# An antibody against a tryptophan-rich protein

A tryptophan sits in a loop near the N terminus of our target, the TIGR02450 family Trp-rich protein from Prochlorococcus, between a lysine and two prolines. The binder is an antibody Fv with a heavy chain (HC) and a light chain (LC). All structures and binding effects here are computed, not measured.

Target: MKWPPTLCWTAPKTINGNRHFQVKAYGGKNEDRWVDIFPTKNKKDIKRISWAKLKSEWTTGWLRLPKDKV

Starting design: VH: QVQLQQSGPRLVRPSQTLSLTCAISGDSISTDGIAWSWIRQSPSRGLEWLGRTYADPGGSNDYAVSVKSRITVNPDTSRNQFTLQLNSVTPEDTALYYCARPPGGFRAAWRFVFEYWGQGTLVTVSS VL: QSALTQPASVSGSPGQSITISCTGTSSNVGFVDYVNWYQQHPDKAPKVLLYEVDKRFSGVSSRFSGSKSGNTASLTISGLQAEDQADYHCSSVDPSNLIVFGGGTKLTVL

Predicted structure:
């Protein structure tokens, strides 16, 4: 998976009611590469994740989820 | 001050390869996080983004679906320039061709904005 | 055919407000907020006006504003001036990070 990151990501598990995230910003070099992400539902909730963790633990794109998943 | 200067032939015969060069001044092609793009404009299709290249090691090239089978965008770091090659051209490739660069920085939104443009090269494809 | 639909032309009188629409799909305009607007005068390269739907690029007059609802983005020009007579283009991005443009709108100031 190549740098720079794709725009859209699905978290491995629900985080504060969110699975779908977008990239806001990115930077750094090599092992210090970071990505700022936010849930699509709340663009003000920006969190920083390392590139290594994002590419290894998250899924690129927005996976389809059942509309009525209870 | 960033400037993009285009060069290349203005008349190309059908089935040949269209080749254009964009020389960069006031900036380095290797500037971190910058994608260098080609965009064309025609009366029938308006503006059409064709593709981009990152000059960084391990960077990616992306191409529009409509031209992906025929296009190559290559950086040339030693000459501080990048090129467009479009193979097997037809009269439908007649257009005004621009090279373009986004703003500097690492905001994702800026990745898809074009702040700097070359002067444009009108390429006619005909017999 | 362009990926995004814009009206071919719009017109207005000096001092009026006009709005130019840019309609795509849930896979571009409705996908993320990376909708940009460019102004292009004759024989010149496009000049970016707005990015990220409603953010003005450096040096752009506050007379230019933007919005988005669903799959449609809009550029509004208030206090129309003769110098605003130009072509206007919208762009968006798809899930593969490919860029798509509208067909362009010719604005005439009467």
């Amino acid at each position: 998976m190549k740098w720079p990151p794709t725009l859209c990501w699905t978290a491995p598990k629900t985080i504060n009611g969110n699975r779908h995230f977008q990239v806001k910003a990115y930077g750094g070099k090599n092992e210090d590469r970071w990505v700022d992400i936010f849930p699509t539902k709340n663009k003000k909730d920006i969190k920083r994740i390392s590139w290594a963790k994002l590419k290894s633990e998250w899924t690129t794109g927005w996976l389809r989820l059942p509309k009525d998943k209870v | 001050q960033v400037q993009l200067q285009q060069s290349g032939p203005r008349l190309v015969r059908p089935s040949q390869t269209l080749s254009l060069t964009c020389a960069i001044s006031g900036d380095s092609i290797s500037t971190d996080g910058i994608a260098w793009s080609w965009i064309r404009q025609s009366p029938s299709r308006g503006l059409e983004w064709l593709g981009r290249t990152y000059a960084d090691p391990g960077g990616s090239n992306d191409y529009a679906v409509s031209v992906k089978s025929r296009i190559t965008v290559n950086p040339d770091t030693s000459r501080n320039q990048f090129t467009l090659q479009l193979n097997s051209v037809t009269p439908e490739d007649t257009a005004l061709y621009y090279c373009a660069r986004p703003p500097g920085g690492f905001r994702a939104a800026w990745r898809f904005v074009f702040e700097y443009w070359g002067q444009g090269t009108l390429v006619t494809v005909s017999s | 055919q362009s990926a995004l639909t814009q009206p071919a032309s719009v017109s207005g009188s000096p001092g009026q407000s006009i709005t130019i629409s840019c309609t795509g799909t849930s896979s571009n305009v409705g996908f993320v907020d990376y909708v940009n607007w460019y102004q292009q005068h004759p024989d010149k390269a496009p000049k970016v006006l707005l990015y990220e739907v409603d953010k003005r690029f450096s040096g752009v007059s506050s007379r230019f504003s933007g919005s988005k609802s669903g799959n449609t983005a809009s550029l509004t020009i208030s206090g129309l001036q003769a110098e605003d007579q130009a072509d206007y283009h919208c762009s968006s991005v798809d899930p593969s990070n490919l860029i798509v443009f509208g067909g362009g709108t010719k604005l005439t100031v009467l």

Numbering runs sequentially along each chain, with no antibody scheme. Each mutant is built on the current lead, initially the starting design, and compared with it.

## The HC loops around target Tyr26 and Trp3

Problem: Weaker or stronger, the binder with glycine in place of HC Phe106 and valine in place of HC Arg107?

Solution: Far stronger, by prediction, and it becomes the current lead. HC Gly106 gives up packing against target Tyr26 and Gly27 but keeps the backbone hydrogen bond to that tyrosine, which HC Arg111 now leans against. HC Val107, like the arginine it replaces, only grazes target Lys24 and Ala25. Neither change can take the credit alone.

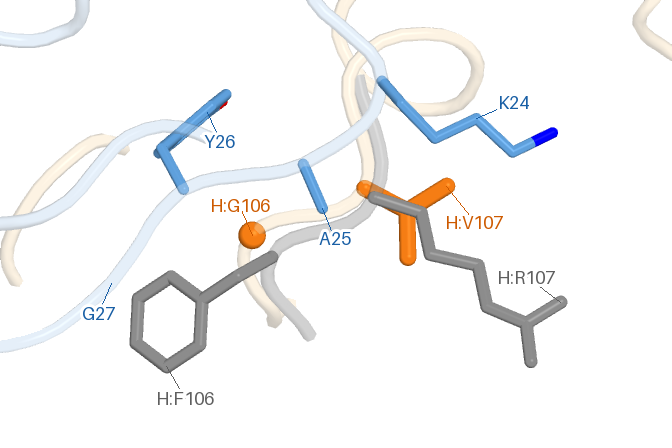
HC Gly106 and Val107 near target Lys24, Ala25 and Tyr26, with old side chains gray, new ones orange and target residues blue. Dashes in these pictures mark polar contacts in a single prediction; the text counts only contacts that most of the models share.

Problem: What happens to binding with threonine in place of HC Gly33 and phenylalanine in place of HC Gly106?

Solution: Predicted binding deteriorates sharply, so both are dropped. HC Thr33 and Ala108 gain packing against target Tyr26, and the backbone bond from HC position 106 survives. Crowding around that tyrosine is possible, but the contacts do not explain the loss.

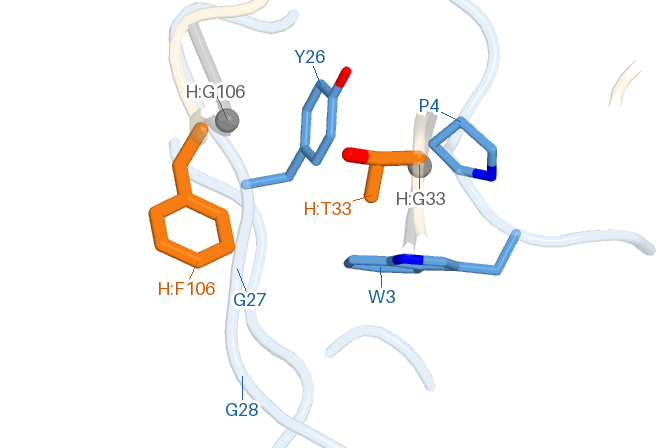
HC Thr33 and Phe106 near target Trp3, Pro4 and Tyr26.

Problem: With asparagine in place of HC Asp56, would you call the result a stronger or weaker binder?

Solution: Stronger, as modelled, and the change is kept. The aspartate merely brushes target Trp3, whereas asparagine hydrogen-bonds to its backbone. The backbones of HC Pro57 and Gly58 add bonds to target Arg33 and Trp3, respectively. An amide can donate a hydrogen bond where a carboxylate cannot, which plausibly seats this loop.

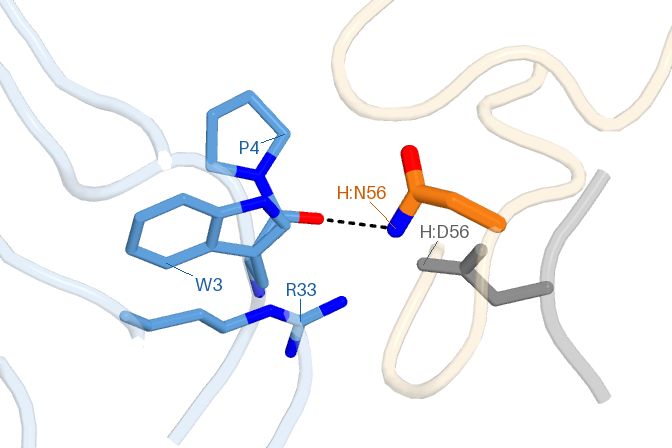
HC Asn56 near target Trp3, Pro4 and Arg33, with the old binder laid onto the new pose.

## Around target Lys43 and Arg33

Problem: Would leucine in place of LC Asp33 make the binder better?

Solution: Probably not; it is predicted to be far worse. A salt bridge to target Lys43 gives way to a glancing contact. Leucine is similar in shape but uncharged, suggesting that the charge matters.

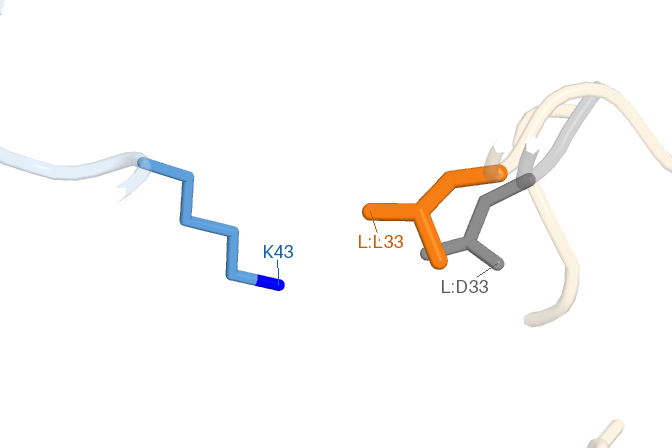
LC Leu33 beside target Lys43.

Problem: Does a mutant with histidine in place of HC Asp32 and tryptophan in place of HC Gly33 gain or lose affinity?

Solution: It loses predicted affinity. The new tryptophan rests against target Trp3 and Pro4, but histidine keeps neither the aspartate's hydrogen bond to target Trp3 nor its salt bridge to target Arg33. The three hydrogen bonds from HC residues 56 to 58 also vanish. Either change could be responsible.

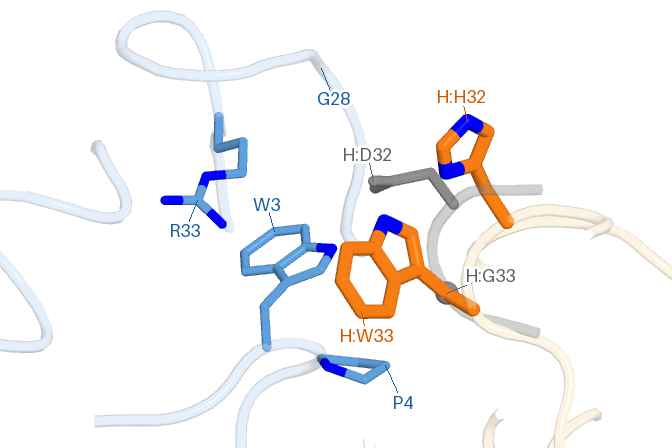
HC His32 and Trp33 near target Trp3, Pro4 and Arg33.

Problem: Which binds more strongly, the current lead or a mutant with aspartate in place of HC Pro57?

Solution: The current lead, by prediction. Aspartate reaches target Lys2 and bonds to the target Trp3 backbone, but all three earlier bonds from HC residues 56 to 58 go. Proline's rigid ring may hold this loop in shape.

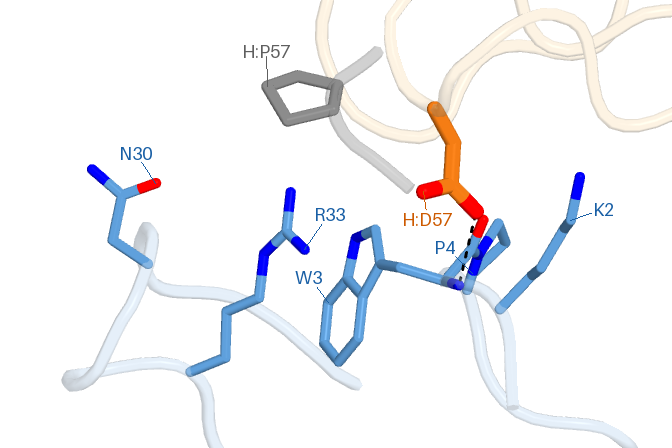
HC Asp57 near target Lys2, Trp3 and Arg33.

Problem: Weaker or stronger, the binder with glutamine in place of HC Asp32?

Solution: Weaker, as computed. Neutral glutamine lies against target Trp3 without the hydrogen bond and cannot form the salt bridge to target Arg33. HC residues 56 to 58 lose their bonds too, so the aspartate may help position them.

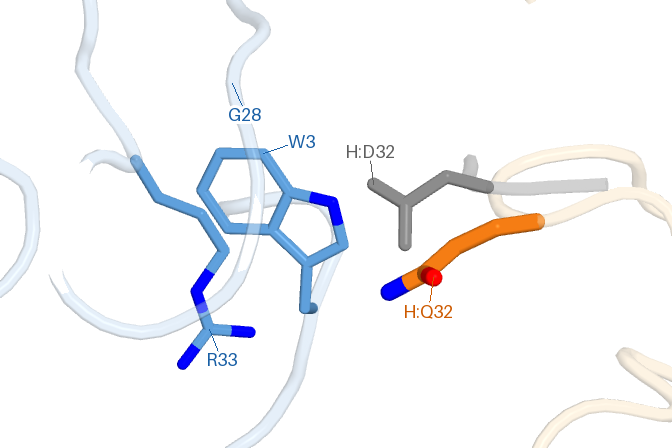
HC Gln32 near target Trp3, Gly28 and Arg33.

## The HC along the target's prolines and strand

Problem: What happens to binding when the binder carries phenylalanine in place of HC Arg111?

Solution: It is expected to deteriorate greatly. Arginine contacts target Pro4 and Tyr26 and hydrogen-bonds to the backbone of target Pro5. Phenylalanine keeps only the first contact, and HC Pro57 and Gly58 lose their bonds. The position seems to need both reach and a hydrogen-bond donor.

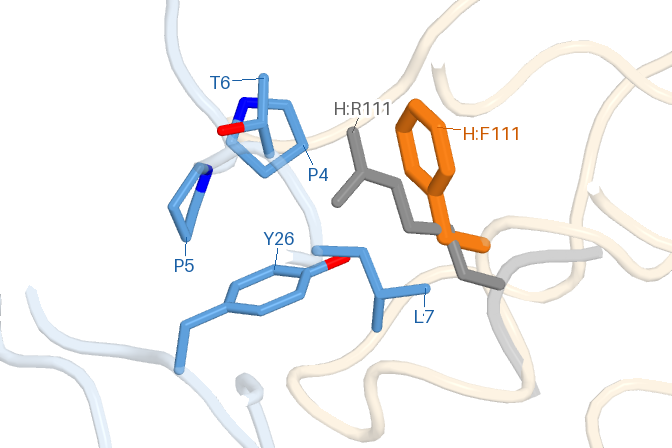
HC Phe111 near target Pro4, Pro5 and Tyr26.

Problem: With glutamate in place of HC Ala108, would you call the binder stronger or weaker?

Solution: Weaker, by prediction. Glutamate keeps alanine's contacts with target Val23 and Lys24, including the backbone bond, and extends to target Leu7. LC Val32 also meets that leucine, while HC Phe112 loses it. A long, charged side chain may suit this greasy spot poorly.

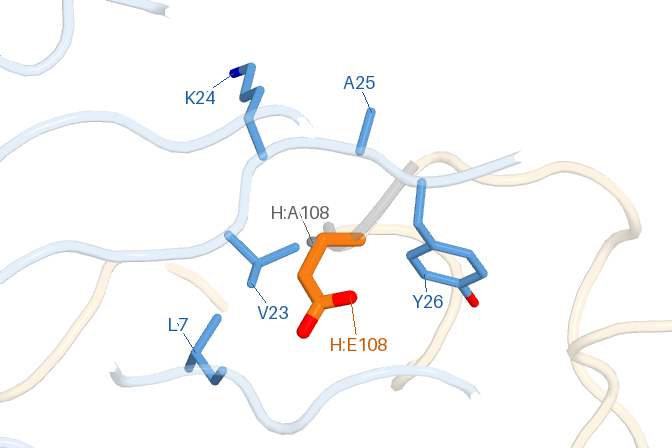
HC Glu108 near target Leu7, Val23 and Lys24.

Problem: Would methionine in place of HC Tyr54 make the binder better?

Solution: Probably not; it is modelled as worse. Both side chains touch target Pro4, but with methionine the bonds from HC Pro57 and Gly58 disappear. A flat aromatic ring may support proline better than a flexible chain does.

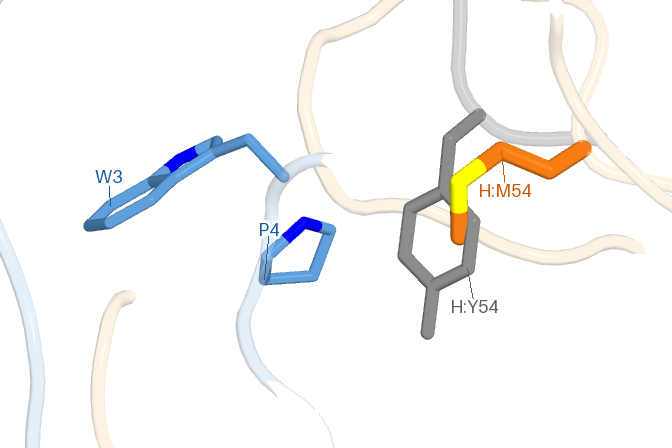
HC Met54 near target Trp3 and Pro4.

Problem: Does the mutant with glutamate in place of HC Asn56 gain or lose affinity?

Solution: Its computed affinity falls. Glutamate only skims target Trp3 and Pro4, and the loop's three hydrogen bonds are lost. Both acids tried here trail asparagine, which supports the case for a neutral donor.

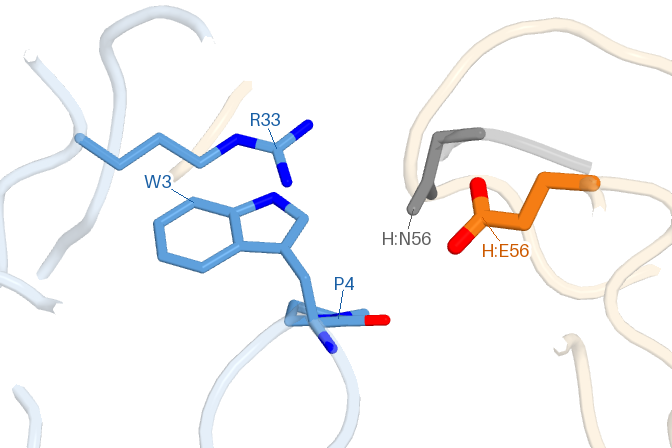
HC Glu56 near target Trp3, Pro4 and Arg33.

## Around target Leu7, Lys24 and Trp62

Problem: Which binds more strongly, the current lead or a mutant with serine in place of HC Asp32 and isoleucine in place of LC Val32?

Solution: Neither; the predictions are about level, and the current lead stays. Serine forfeits the aspartate's bonds to target Trp3 and Arg33, and HC residues 56 to 58 lose theirs. Isoleucine settles against target Leu7 and Gln22, where valine makes little contact, and LC Tyr34 gains a hydrogen bond to that glutamine. The LC gains may offset the HC losses.

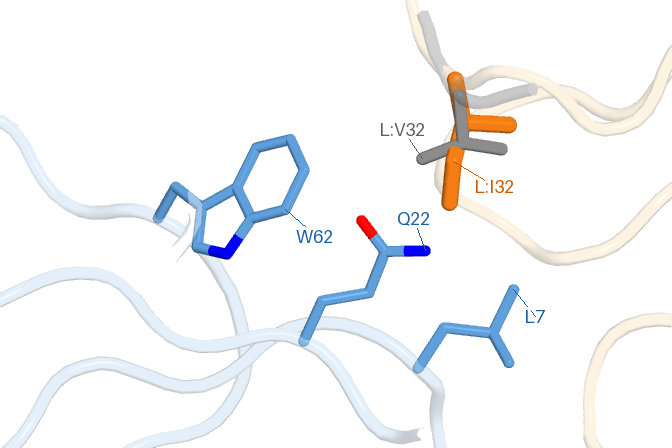
LC Ile32 near target Leu7, Gln22 and Trp62.

Problem: Weaker or stronger, the binder with tyrosine in place of LC Phe31?

Solution: Neither, as modelled, so phenylalanine stays. Both rings lie against target Cys8 and Trp62, and the added hydroxyl apparently contributes little.

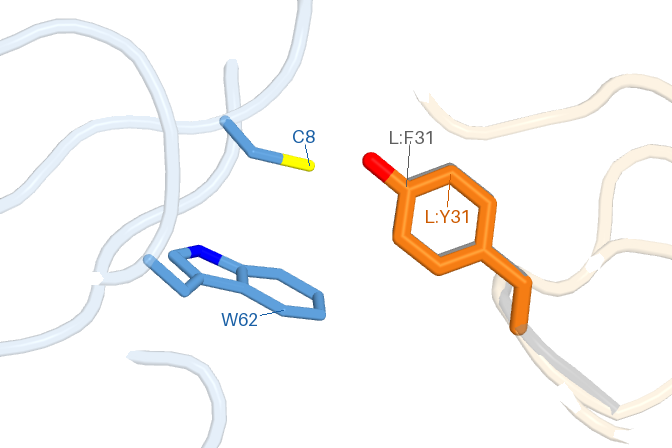
LC Tyr31 beside target Cys8 and Trp62.

Problem: What happens to binding with glycine in place of HC Val107?

Solution: Predicted binding deteriorates. Neither residue does more than graze target Lys24 and Ala25, yet HC Arg111 loses its packing against target Pro4. A further glycine may leave this loop too flexible.

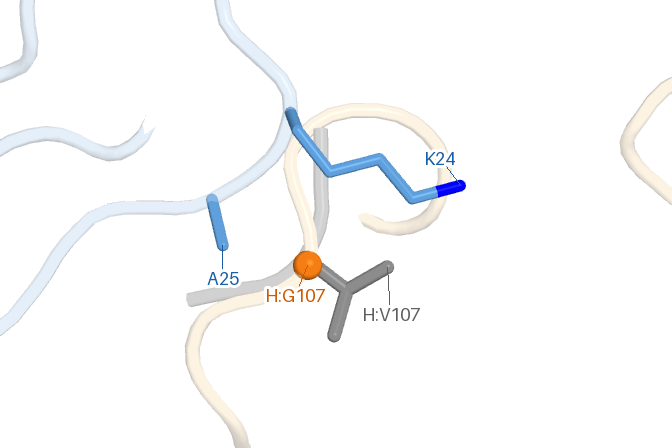
HC Gly107 near target Lys24 and Ala25.

Problem: With glutamate in place of LC Asn97, would you call the result stronger or weaker?

Solution: Stronger, by prediction, and it becomes the current lead. Asparagine simply rests against target Leu7. Glutamate keeps that contact, hydrogen-bonds to the leucine's backbone and also touches target Thr6, probably thanks to its extra length.

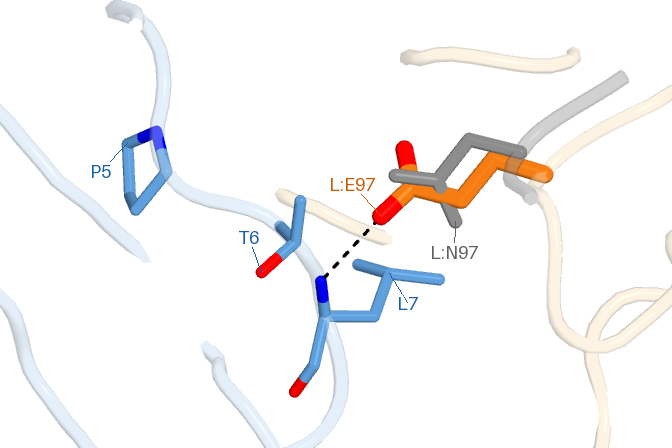
LC Glu97 near target Pro5, Thr6 and Leu7.

## The whole interface

The best design carries HC Asn56, Gly106 and Val107 with LC Glu97. It is predicted to bind far better than the start, and its interface is modelled with confidence.

Final design: VH: QVQLQQSGPRLVRPSQTLSLTCAISGDSISTDGIAWSWIRQSPSRGLEWLGRTYANPGGSNDYAVSVKSRITVNPDTSRNQFTLQLNSVTPEDTALYYCARPPGGGVAAWRFVFEYWGQGTLVTVSS VL: QSALTQPASVSGSPGQSITISCTGTSSNVGFVDYVNWYQQHPDKAPKVLLYEVDKRFSGVSSRFSGSKSGNTASLTISGLQAEDQADYHCSSVDPSELIVFGGGTKLTVL

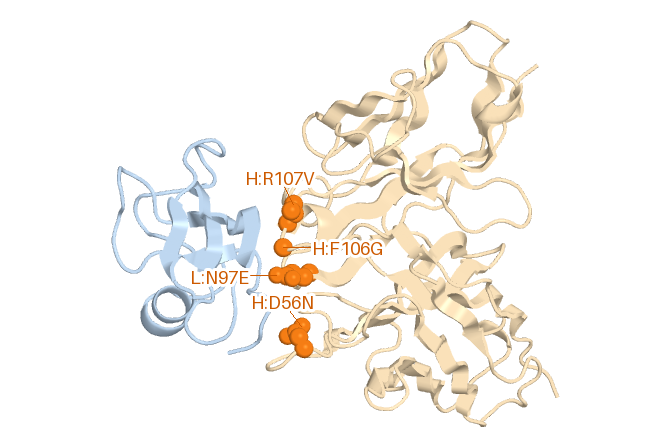
The final complex, with the target pale blue, the binder pale orange and side chains that differ from the start as orange spheres.

What does this target want? The predictions favor hydrogen bonds to its backbone, from a neutral amide at HC 56, arginine at HC 111, glutamate at LC 97, and the main chain at HC 58, 106 and 108. They favor aspartates at HC 32 and LC 33, facing target Arg33 and Lys43. Tyrosine suits HC 54, and either phenylalanine or tyrosine serves at LC 31. Within the loops, they prefer HC Pro57, the Gly106 and Val107 pair, and a small Ala108.

They discourage acids at HC 56, 57 and 108, glycine at HC 107, and added bulk at HC 33 and 106 together. They also caution against trusting one attractive contact: a salt bridge from LC Glu52 to target Lys24 appears in several mutants predicted to be weaker, and the best design does without it.